The target was a polymerase beta nucleotidyltransferase domain-containing protein from Algoriphagus. The site was a stretch of exposed strand, with helices and loops around it offering both hydrophobic and polar side chains.

Target sequence: MNQSTQHNVLASELGLKDSQLEEIRNFADKNPAIEEVIVYGSRAKGNYRPGSDVDLILVGKDLKLADQLSFWNDLDDSYQPYFFDVAILHQIQNDSLLEHIERVGKKIFVREV

The binder was a nanobody, numbered here sequentially rather than by an antibody scheme.

Starting sequence: QVQLVESGGGLVQPGGSLRLSCAASGFTSGVYYIGWFRQDPGKEREFVAALNVGRDRTAYADSVKGRFTISRDNAKNTLYLQMNNPKPEDTAVYYCARQDAITSRIREEFVNYWGQGTQVTVSS

All structures were computed, and every gain or loss in binding below is a prediction, not a measurement.

At the start, CDR3 supplied nearly the whole interface. Binder residues 102 to 104 lay along the target strand at D85 and V86, R107 formed a salt bridge with target D85, and F110 sat against a hydrophobic patch. Each round made substitutions in the working design, meaning the best one so far, and was judged against it.

In round 1, T103N appeared highly detrimental to predicted binding. The binder's T103 had rested against target D85, and the variant could not be placed reliably. Threonine is branched and suits an extended backbone, so asparagine may have supported this stretch less well.

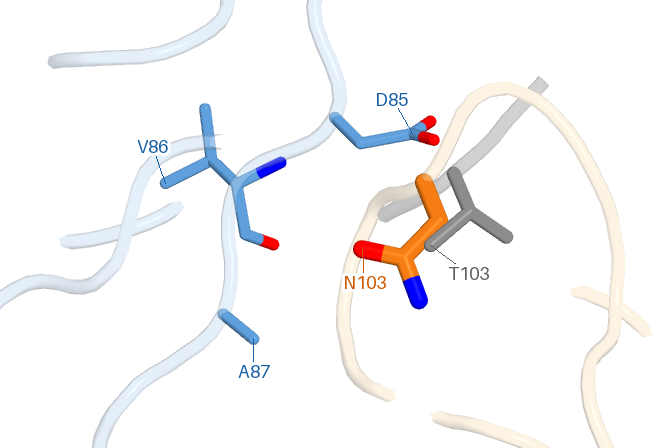
T103N beside target D85, V86 and A87, with the old side chain gray, the new one orange and target residues blue. Dashes in these pictures mark polar contacts in a single prediction; the text goes by what most predictions agree on, which may be fewer bonds.

Round 2 assessed D100L, and the modelled binder performed about like the working design. Both side chains lay against target L65, and the backbone hydrogen bond to target Q68 persisted. The charge seemed dispensable, but extra hydrophobicity bought nothing, so D100 stayed.

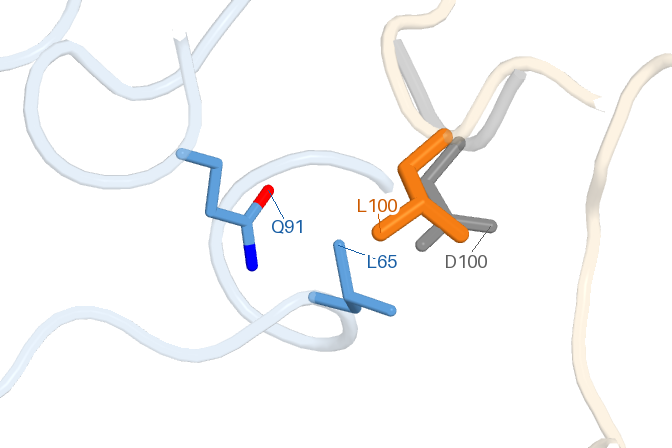
D100L with target L65 and Q91.

I'd call round 3, Y32F with I102H and E109R, a heavy loser for predicted binding. No dependable pose emerged. Binder I102 had nestled against target Q68, L69 and W72 while pairing backbones with V86, and E109 had touched target N94 and L97. Y32 had no steady contact. A polar ring at 102 or the charge reversal at 109 could have been responsible, but they were not separated.

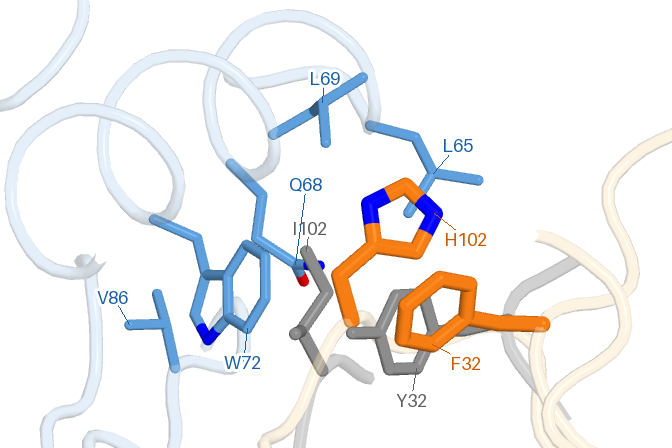
I102H and Y32F, with target L65, Q68, L69, W72 and V86.

For round 4, our calculations indicated that R55T, S104N, E109S and F110E together strongly disfavored complex formation. The binding mode became uncertain. Binder R55 had leaned on target W72, S104 had hydrogen-bonded to target D53 and D85, and F110 had covered target A87, I92 and L97. A carboxylate on that greasy patch was one plausible problem among several.

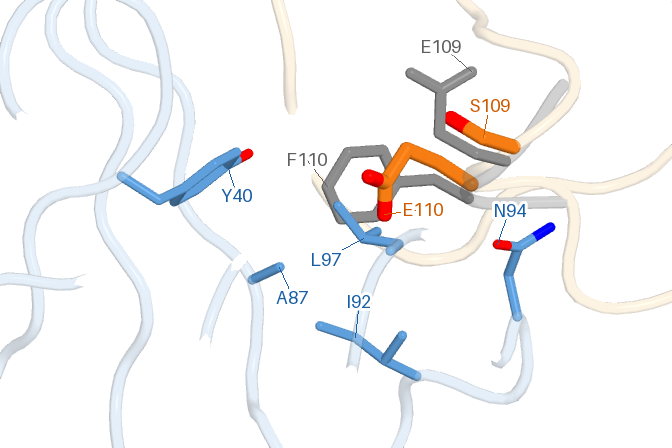
F110E and E109S overlaid on the earlier pose, with target Y40, A87, I92, N94 and L97.

It seemed that round 5's G30E, A101D, I102V and N112I left predicted affinity much lower. The model found no convincing placement. Binder A101 had fitted against target A87, where aspartate might have been awkward to bury, and valine shortened the hydrophobic side chain at 102. Isoleucine could not repeat N112's hydrogen bond to the backbone of target Q91, while G30 had no steady contact to lose.

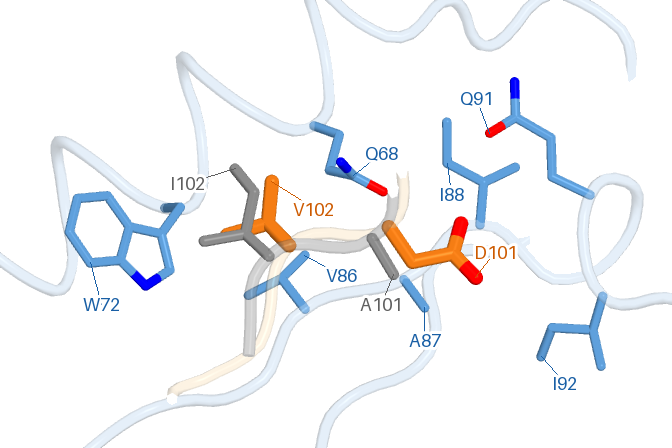
I102V and A101D superimposed on the earlier pose, near target Q68, W72, V86, A87, Q91 and I92.

In round 6, Y33E, G54Y, E108L and F110L improved predicted binding. Binder G54 had made no steady contact, whereas Y54 lay against target L69 and W72 and hydrogen-bonded to N73. Tyrosine suited that spot, offering a ring for the nonpolar surface and a hydroxyl for the polar neighbor. L110 kept target I92 and L97 but lost A87, and binder R107 gained a hydrogen bond to target Y40. Positions 33 and 108 had no steady contact before or after. No single substitution could be credited, and all four entered the working design.

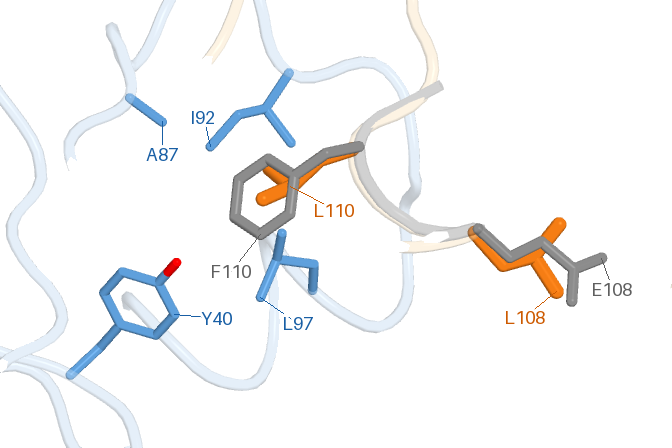
F110L and E108L, with target Y40, A87, I92 and L97.

In round 7, I102S appeared very detrimental to modelled binding. This substitution alone left the binder without a reliable pose. Serine could in principle still pair backbones with target V86, so I inferred that isoleucine's hydrophobic bulk against L69 and W72 mattered. That also fitted the poor showing of the variants carrying histidine or valine here.

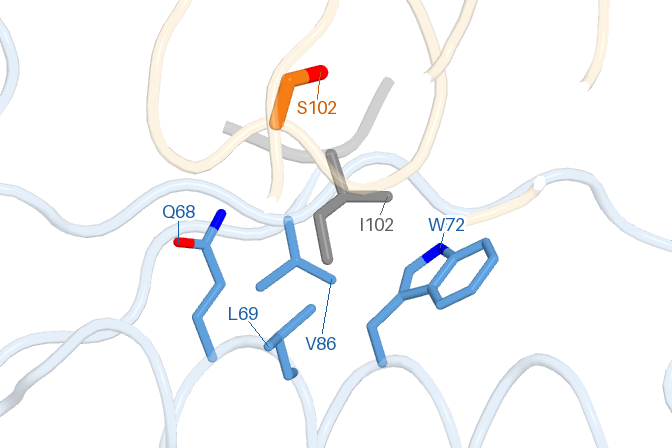
I102S among target Q68, L69, W72 and V86.

Round 8 assessed R55P, and the binder fell far short of the working design in the predictions. Binder R55 had lain against target W72, as arginine often does with aromatic rings, but the variant had no trustworthy placement. Proline both removed that reach and constrained the CDR2 backbone, and either could have hurt.

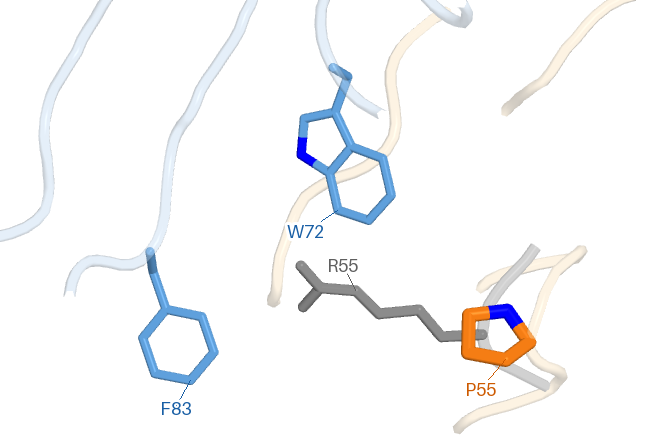
R55P laid onto the earlier pose, with target W72 and F83.

I'd call Y54N, in round 9, a big loser for predicted binding. The binder's tyrosine had touched target L69, W72 and N73, while asparagine held no steady contact. Although it can form hydrogen bonds, asparagine probably lacked the necessary length and flat surface. This supported a real contribution from Y54 in the working design.

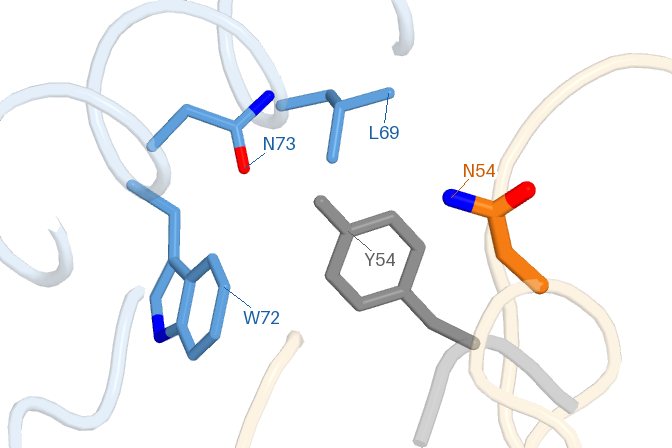
Y54N with target L69, W72 and N73.

In round 10, our calculations indicated that V31A, D100G, A101S and S104F weighed heavily against complex formation. No credible pose remained. By then binder V31 was touching target L69, so shrinking it and D100 cut back side chains that met the target's helical face. Serine added polarity beside target A87, and phenylalanine replaced the hydroxyl that had bonded to target D53. The individual costs were unresolved.

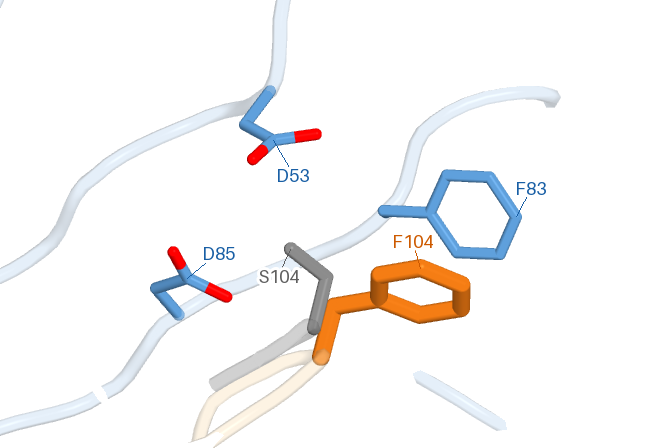
S104F with target D53, F83 and D85.

Round 11's Y54F, R55H, T103R and N112S seemed to leave predicted affinity far lower. The complex could not be modelled with confidence. Phenylalanine lacked the hydroxyl for target N73, histidine changed the partner of target W72, and serine shortened the side chain reaching target Q91. Arginine at 103 might have looked attractive beside target D85, but any benefit did not rescue this combination.

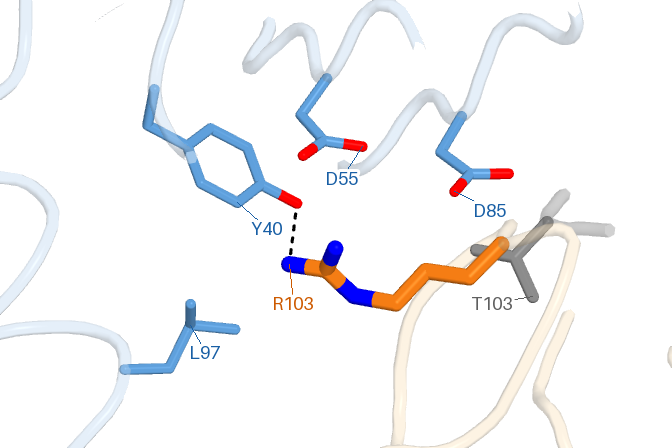
T103R with target Y40, D55, D85 and L97.

In round 12, N52R, V53W, D100E and N112D sharply weakened predicted binding. The pose was again uncertain. Binder N52 and V53 had no steady target contacts, but much larger replacements might have disturbed CDR2. Aspartate at 112 could not donate asparagine's side-chain hydrogen bond to the backbone of target Q91. The effect of lengthening D100, next to target L65, could not be read from this mixture.

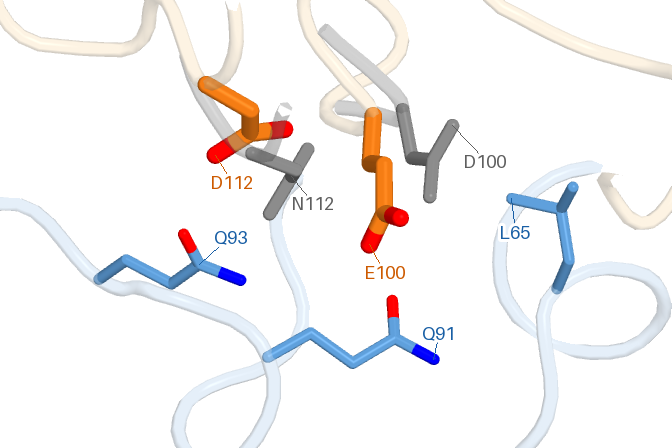
D100E and N112D, with target L65, Q91 and Q93.

In round 13, E109Q appeared detrimental to predicted binding. Glutamine still touched target N94 and L97. Elsewhere, binder R107 gained a salt bridge with target D53, while D100 lost its backbone hydrogen bond to target Q68. The local contacts did not explain the decline, though the negative charge may have helped position CDR3.

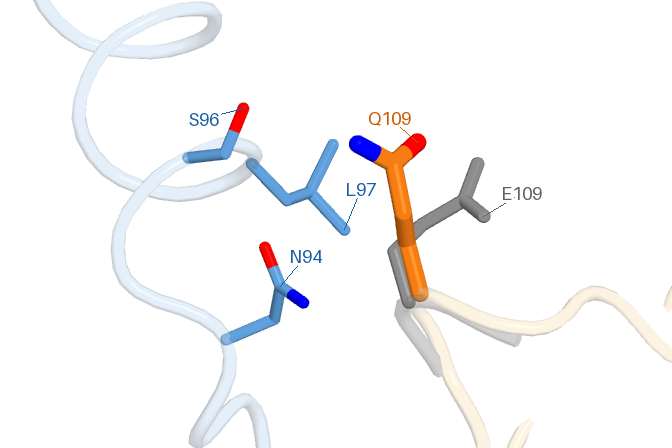
E109Q with target N94, S96 and L97.

Round 14 assessed R55V, D100Q and E109W, and the modelled binder badly underperformed the working design. It had no dependable pose. Valine offered less reach toward target W72, and tryptophan put a bulky, uncharged ring by target N94 and L97. Since leucine had been tolerated at binder position 100, losing the charge there seemed the weaker suspect.

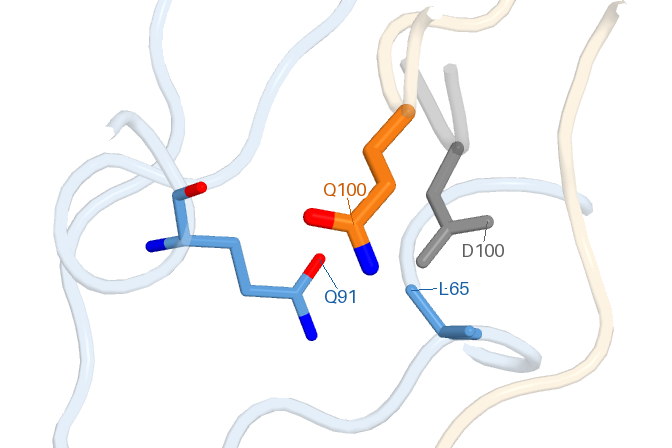
D100Q with target L65 and Q91.

I'd call round 15's D100E a winner for predicted binding. Glutamate kept the contact with target L65 and the backbone hydrogen bond to target Q68. Its extra methylene may have improved the fit while leaving the charge exposed, but the contacts showed no clear cause. E100 joined the working design, a reminder that a useful substitution can hide in a poor combination like round 12.

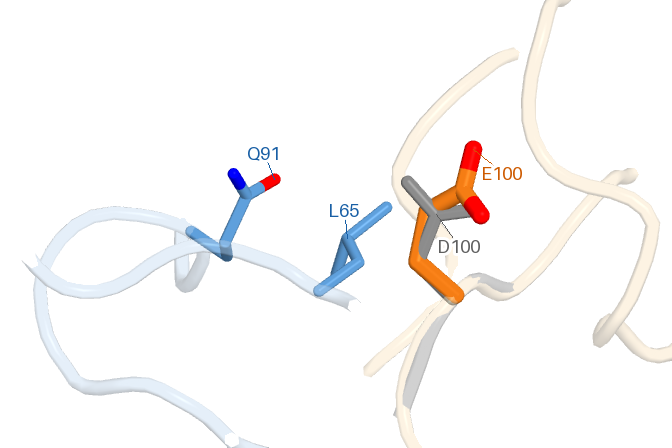
D100E with target L65 and Q91.

In round 16, our calculations indicated that G30S, I106L and E109D favored complex formation. Binder D109 retained the negative charge and the contacts with target N94 and L97, while positions 30 and 106 had no steady contact in either form. Binder R55 now also reached target F83. A subtle loop adjustment was possible, though credit could not be divided, and all three were kept.

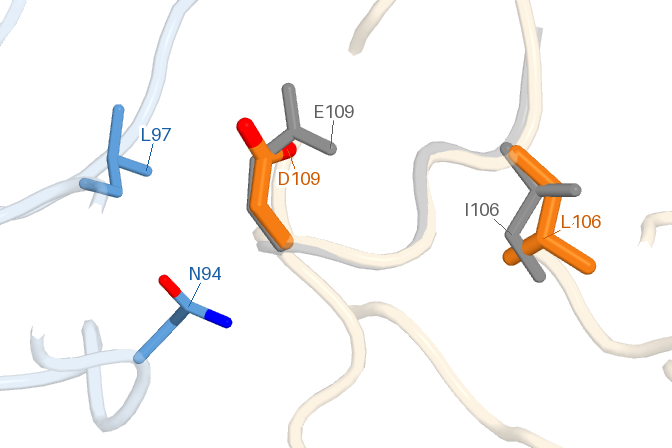
E109D and I106L, with target N94 and L97.

That was the best design overall, predicted to bind far better than the start and with a confidently modelled interface. It carried G30S, Y33E, G54Y, D100E, I106L, E108L, E109D and F110L.

Final sequence: QVQLVESGGGLVQPGGSLRLSCAASGFTSSVYEIGWFRQDPGKEREFVAALNVYRDRTAYADSVKGRFTISRDNAKNTLYLQMNNPKPEDTAVYYCARQEAITSRLRLDLVNYWGQGTQVTVSS

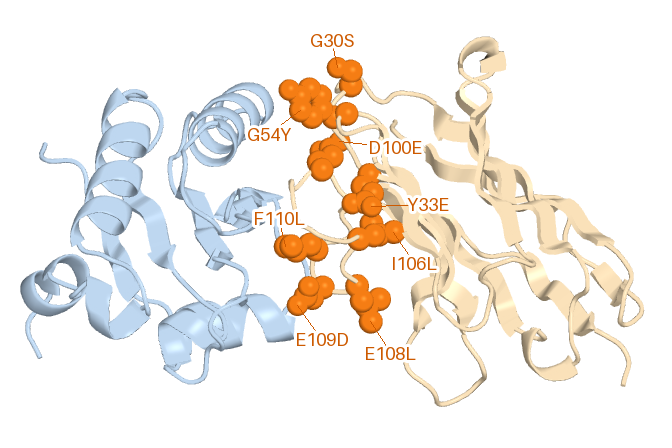
The final complex, with the target pale blue, the binder pale orange and side chains that differ from the start as orange spheres.

For this target, the predictions favored a CDR3 lying along the exposed strand, with isoleucine at binder position 102 against target L69 and W72, and threonine at 103 beside target D85. From CDR2, they favored tyrosine at 54, reaching target L69, W72 and N73, and arginine at 55 against W72. Glutamate did best at 100, and an acidic residue was preferred at 109.

The best model also kept a small A101, a hydrophobic L110 on target I92 and L97, and polar links from S104 and R107 to the acidic D53/D85 region and from N112 to the Q91 loop, though none of these was tested alone. The clearest things to avoid, by these predictions, were small polar residues at 54 or 102, proline at 55, asparagine at 103 and neutralizing 109. Every combination that altered I102, T103, S104 or N112 also fared badly.